# Design review of a minibinder against a bacterial HAD family hydrolase

Target, a bacterial HAD family hydrolase: MSKYKCIIFDCDGVLVDSEPISIQILVDMANGYGANIDLAYGMKHFKGSFFDACKNKIAQLTNRPIPDSFQEDYRKQSFEAFKKNMQPVKGVKNVLTNLNLPFCVASSGPEDKIRLNLGLAGLLPYFENKIFSCYTINKWKPDPAVFLWAAETMGFKPNECLVIEDSLSGVRAANAGGFDVFGFTAHDYNDELKNEATKTFDSMDGLLEMIYVSSYT

Starting minibinder, 66 residues: MKFTDAELRRLDELFFRGEETGEGNDELKALFRKLRESGVEIPEDPTWYERQELVFEELDRREEER

Co-folded model of the target and the binder:
Amino acid sequence: MSKYKCIIFDCDGVLVDSEPISIQILVDMANGYGANIDLAYGMKHFKGSFFDACKNKIAQLTNRPIPDSFQEDYRKQSFEAFKKNMQPVKGVKNVLTNLNLPFCVASSGPEDKIRLNLGLAGLLPYFENKIFSCYTINKWKPDPAVFLWAAETMGFKPNECLVIEDSLSGVRAANAGGFDVFGFTAHDYNDELKNEATKTFDSMDGLLEMIYVSSYT
Amino acid sequence: MKFTDAELRRLDELFFRGEETGEGNDELKALFRKLRESGVEIPEDPTWYERQELVFEELDRREEER
């Protein structure tokens, strides 16, 4: 039997697969300026980087000046791409459909963006009245407050909850609040999560078994 | 006082870069309040999208005036 009574999901990178979309935009823009790179390159070199670092890297690849409009062009293209291409993380809808425990979402993003992205990914019906935004409480990861608030509101203690995260700041927030945390590593190219998360996993296909079975920890 | 181009670019930057960390959220709130006080019509309790759209609209308006 699972030791966990409630599952707290992060949103971006756990429920909604937003990062490949935004990185594909950077790749496409770089290629339009004369680079010759692909999504795999972009995921490796742009994921988790500040925007200015990505811009500088693209300038190096192209040996050309980057347009003054670069940031504005990126914002416009990414906003449209999210509307067209937002997908749930592979396998996560099956997890939510078959999860026999209470669950919710706790995210650093503003609530209206969380709702929009969940809607675009076809996941919003699973999370009505179960959305916990750092903007509501004015505290952000790695502060544990969003996870503590989610657990209390759902009616559980931190040691009864499991956090699912893909970011170091989120893993640290969970640890600071006394939560176990499983680190989703499908895009963790720098192996940042394994030394701080309770466990790691690289595919949603195995997550339910991990939640319900503790004999391998 | 007039809401400067520099302040507007700073507000745009805070929406773009601070979304996931809360970094600069107090500055974002203060700049947005100043934008309202400068005469830009803003709903009483605007959503994140409404605030961001208002910033984009003001940026576009000033570009058209140049």

The site spans a target helix carrying Q71, E72, R75 and F79, a patch formed by P110, D112, K113 and L116, and the aromatic residues Y135 and W140. In the starting design, binder helix 1 supplies F16 for packing and several salt bridges, including D12 to target R75 and E19 to target K113. Binder N25, on helix 2, rests against the aromatic pair. From binder helix 3, W48 and Y49 cover the patch and F56 lies against target R75.

All structures here are models, and every effect on binding is computed from them rather than measured. Substitutions always refer to the binder, and each mutant is built on and compared with the baseline, the best design so far.

1. D12T with F16W ranks better than the starting design. On helix 1, T12 gives up the aspartate's salt bridge to target R75, which pairs with binder E19 instead. The larger ring of W16 still packs against target Q71 and R75, but trades target F51 and Y74 for E72. Elsewhere, binder T47 gains packing and a hydrogen bond with target D112, and binder E13 loses its hydrogen bond to target Q71. Neither substitution can be credited alone, and both enter the baseline.

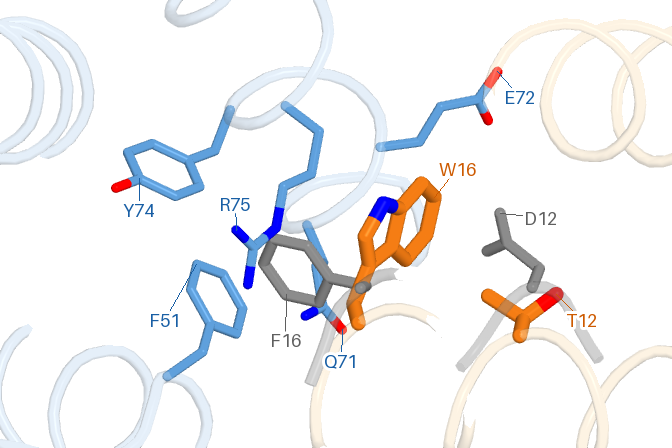
F16W and D12T near target F51, Q71, E72 and R75, with old side chains gray, new ones orange and target residues blue. In every panel, a dashed line is a polar contact in that particular model; the description keeps to bonds found in a majority of the models.

2. W48Y with D60E, both on helix 3, leaves computed binding about the same. Y48 keeps the packing against target P110 and Y135 and the backbone hydrogen bond to target D112, suggesting that a smaller aromatic ring can serve here. E60 loses a salt bridge to target K76 but also escapes the like charge of target E72, effects that may cancel. New contacts from binder G18 and E20 bring no net gain, and the baseline stays.

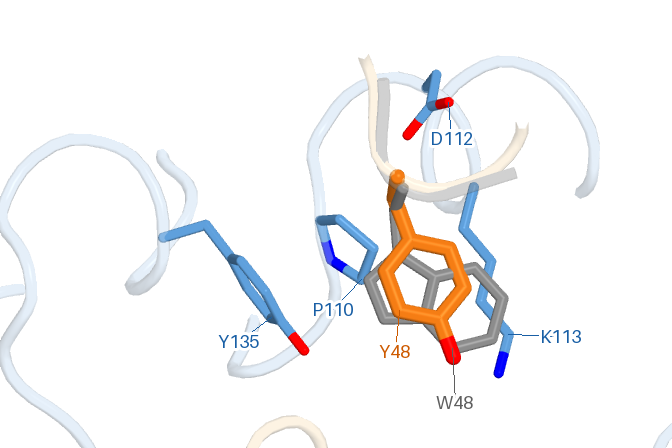
W48Y beside target P110, D112, K113 and Y135.

3. The combination E19F, N25T, T47D and Y49I ranks far worse and is dropped. The mutant has no reliable modelled pose, so only the old contacts offer clues. Phenylalanine cannot replace the salt bridges from binder E19 to target R75 and K113, and T47D would put a negative charge beside target D112. The hydrogen bond from binder N25 to target N138 and the packing of binder Y49 are also at risk.

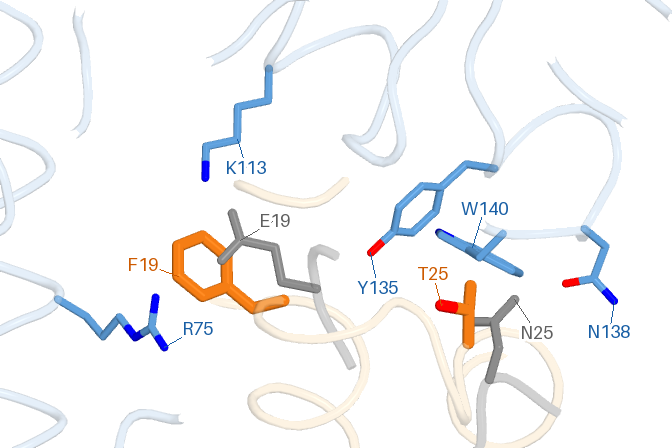
E19F and N25T overlaid on the baseline pose, with target R75, K113, Y135 and N138.

4. E19Q, E20D, Q52L and L59F together are predicted to destabilize the complex greatly, and none is kept. Glutamine preserves the approximate shape of binder E19 but lacks the charge that suits target R75 and K113. L59F also adds bulk where the leucine meets target E72. Either could matter, though an uncertain pose and four simultaneous substitutions leave the cause open.

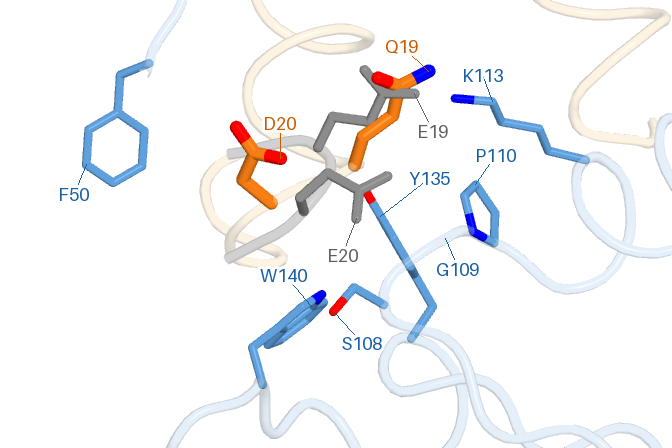
E19Q and E20D near target F50, S108, K113 and Y135.

5. Computed binding goes down sharply with E19F, Y49M, Q52R and L59E, so the baseline holds. The binder cannot be placed with confidence. It again lacks the acid at position 19, and L59E would turn a packing contact with target E72 into a meeting of like charges. Any separate effect of the binder's new M49 or R52 is hidden.

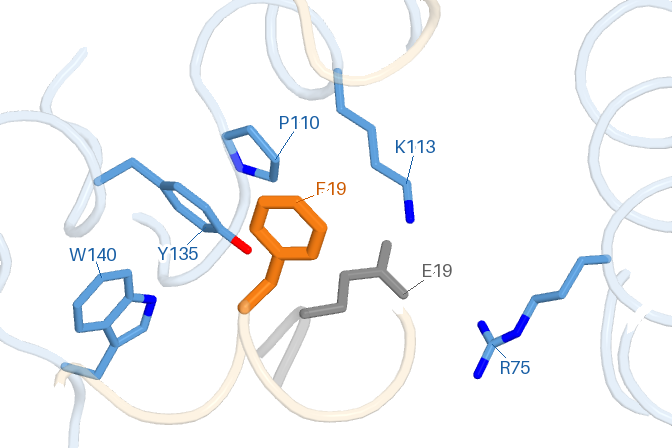
E19F superimposed on the baseline pose, among target R75, P110, K113 and Y135.

6. The mutant carrying E19Y, N25Q, W48K and E50A ranks much worse and is set aside. No dependable pose emerges. Besides removing the salt bridges of binder E19, it replaces the ring lying against target P110 and Y135 with a flexible, positive chain near target K113. Both are plausible costs, whereas binder E50 has no stable target contact to lose.

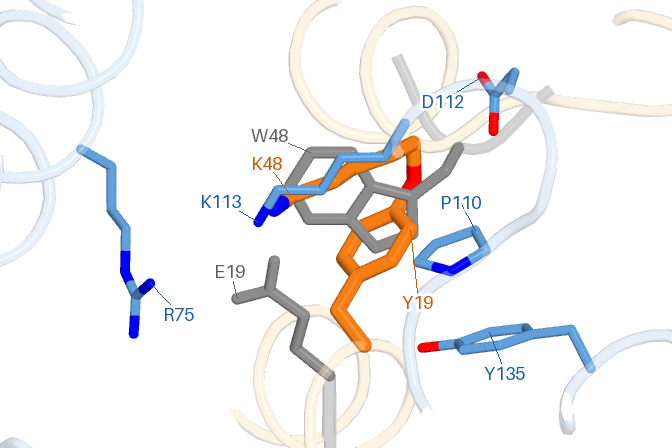
E19Y and W48K laid onto the baseline pose, with target R75, P110, K113 and Y135.

7. T21M with G22I is predicted to destabilize the complex severely, and the pair is discarded. Both positions lie in the loop after binder helix 1 and only graze target W140, so their contacts do not explain why the pose becomes uncertain. Glycine allows backbone angles that a branched isoleucine disfavors, and the loop may need that freedom or lack room for larger side chains.

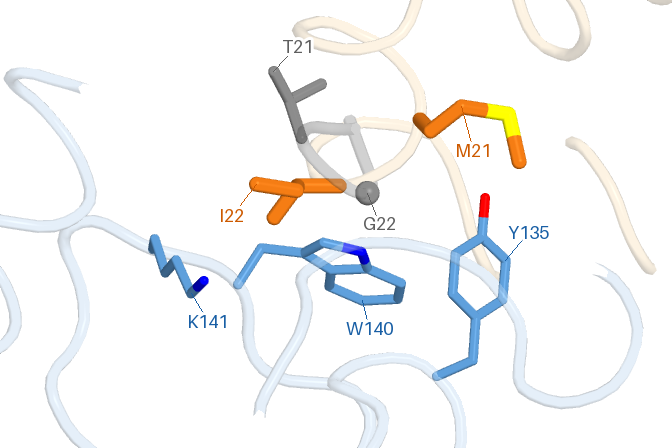
G22I and T21M overlaid on the baseline pose, near target Y135, W140 and K141.

8. With W16Y and W48Y, computed binding goes far down, leaving the baseline as it is. The pose is unreliable. Because W48Y is tolerated alongside D60E in mutant 2, suspicion falls on W16Y or on shrinking both rings at once. Tyrosine may cover target Q71, E72 and R75 less well than tryptophan, although size alone is an incomplete explanation, since the starting design packs there with F16.

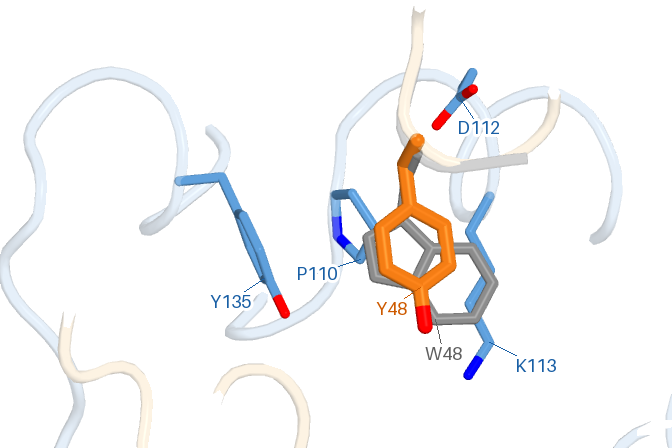
W48Y with target P110, D112, K113 and Y135 around it.

9. E19I with F56H ranks far worse and is not carried forward. The model settles on no clear placement. Isoleucine cannot pair with target R75 or K113, while histidine is smaller and more polar than binder F56, which lies along target E72, R75 and K76. The mutant may therefore weaken the hold of helices 1 and 3 together.

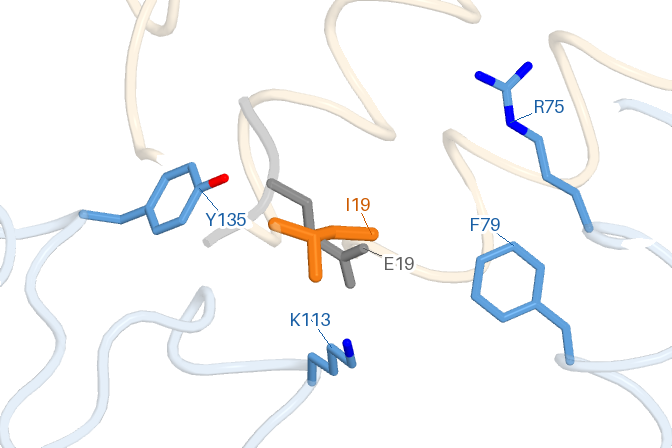
E19I near target R75, F79, K113 and Y135.

10. Y49L alone is predicted to stabilize the complex greatly and joins the baseline. On helix 3, leucine keeps the packing against target F79, D112 and L116 and the backbone hydrogen bond to D112, while contact with target K113 drops away in this model. Binder E20 gains packing against target F50, a hydrogen bond to the backbone of target F51 and a salt bridge with target R75. A compact nonpolar side chain probably fits this patch better than tyrosine and lets the binder settle differently.

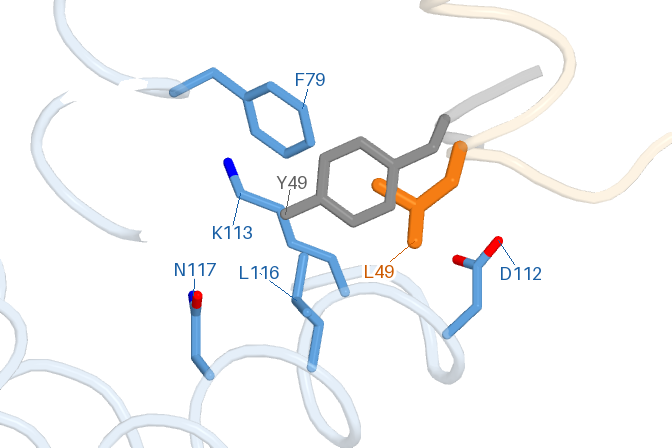
Y49L among target F79, D112, K113 and L116.

11. W48Y, L49Y, E50S and Q52I send computed binding steeply down, and all are rejected. Restoring tyrosine beside target F79 and L116 presumably undoes the previous gain. Yet mutant 2 holds a pose with both Y48 and Y49, and this one has no trustworthy pose. E50S or Q52I may thus add to the damage, although the original residues only brush target D112 and F79, respectively.

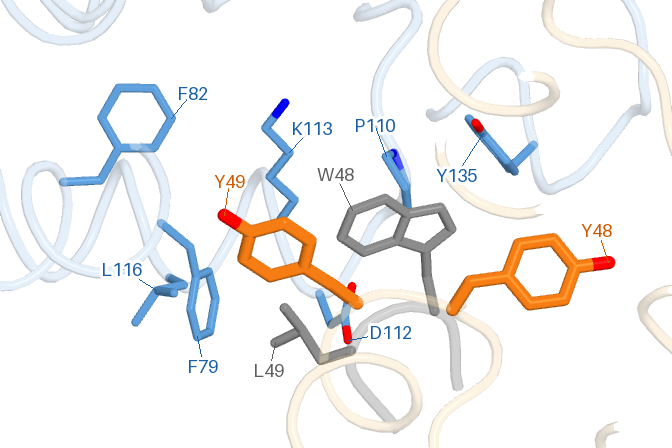
L49Y and W48Y beside target F79, P110, L116 and Y135.

12. The set N25Q, E50A, E53D and L54A ranks better and becomes the new baseline. The longer Q25 packs against target W140, replacing the asparagine's hydrogen bond to target N138. Binder A50 remains at the edge of target D112, where removing an acid may ease repulsion, and positions 53 and 54 make no lasting target contact before or after. Binder E20 loses its contacts with target F50 and F51 and approaches the like charge of target D12, while binder E19 loses packing against target K113. With such mixed changes, the gain belongs to the set as a whole.

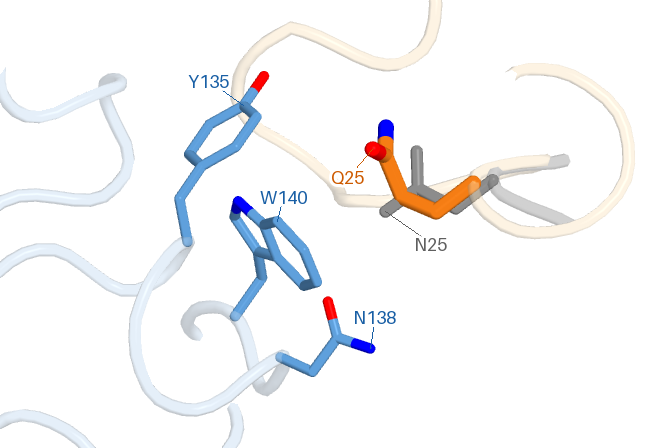
N25Q near target Y135, N138 and W140.

13. E19S on its own is predicted to destabilize the complex, so the baseline keeps its glutamate. Serine retains the backbone hydrogen bond to target Y135 but loses the salt bridge to target K113. Binder L49, which touches that lysine in the current baseline, loses its contact too. This is the cleanest evidence that the charge or reach of E19 matters. The drop is milder than in earlier mutants at this position, which carry larger replacements and other substitutions besides.

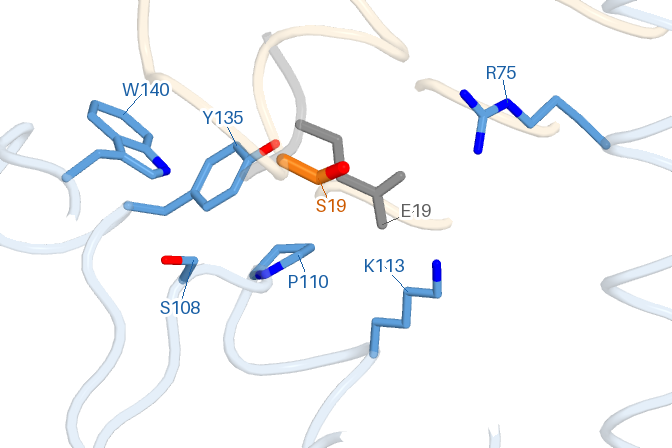
E19S beside target R75, P110, K113 and Y135.

14. Combining E19K, T47N, F56V and L59Q ranks far worse, and the baseline stands. There is no convincing pose to inspect, but lysine at position 19 would face target K113 with a like charge. The other substitutions alter the threonine bonded to target D112 and reduce the nonpolar surface offered to target E72, R75 and K76, so several losses may add up.

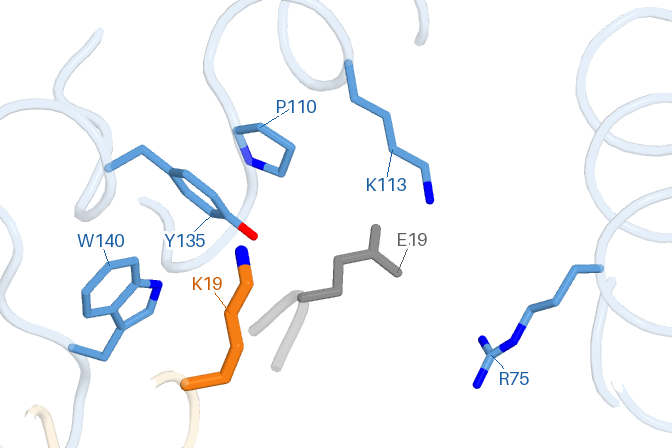
E19K superimposed on the baseline pose, with target R75, P110, K113 and Y135.

15. K29H makes no appreciable difference to computed binding and is not adopted. Neither lysine nor histidine at this helix 2 position makes a persistent contact with the target, which fits the neutral result.

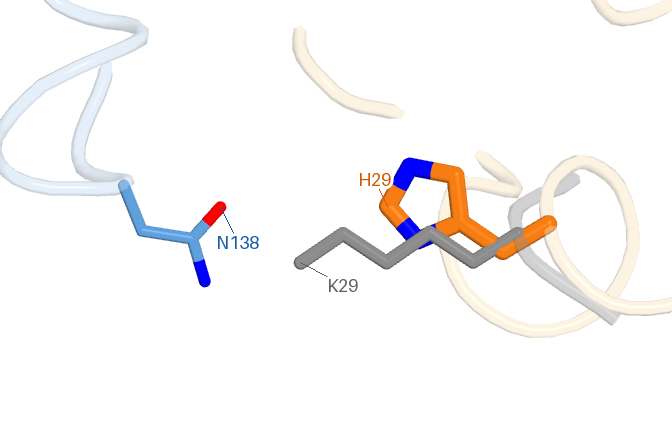
K29H with target N138.

The best design overall is mutant 12, which carries D12T, F16W, N25Q, Y49L, E50A, E53D and L54A. It ranks far better than the starting design, and its interface is predicted with confidence.

Final sequence: MKFTDAELRRLTELFWRGEETGEGQDELKALFRKLRESGVEIPEDPTWLARQDAVFEELDRREEER

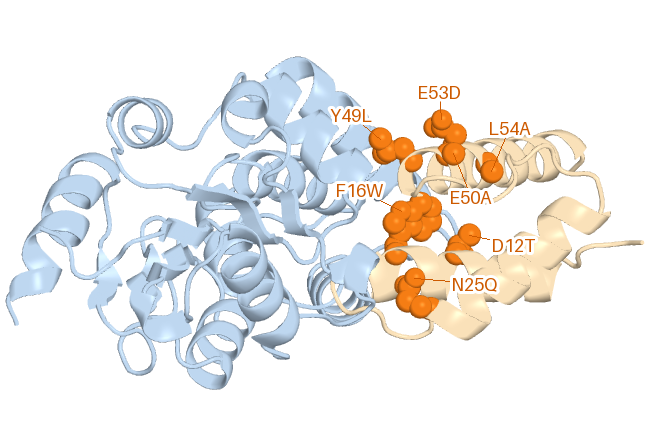
The whole final complex, with the target pale blue, the binder pale orange and side chains that differ from the start shown as orange spheres.

The predictions favor a binder that covers the patch around target D112 with positions 47 to 49. Binder T47 hydrogen bonds to that aspartate, and an aromatic ring at 48 lies against target P110 and Y135. At 49, leucine is strongly preferred to tyrosine against target F79 and L116. Position 19 is best served by glutamate, which pairs with target K113, and every mutant that replaces it ranks worse. The preferences at 19 and 49 are the firmest, because single substitutions support them.

On evidence from combined substitutions, the predictions also favor binder W16 against target Q71 and R75, binder F56 and L59 as nonpolar cover around target E72, and binder Q25 against target W140. They argue against removing or reversing the charge at 19, returning to tyrosine at 49, replacing both W16 and W48 with tyrosine, and adding bulk to the loop at binder T21 and G22.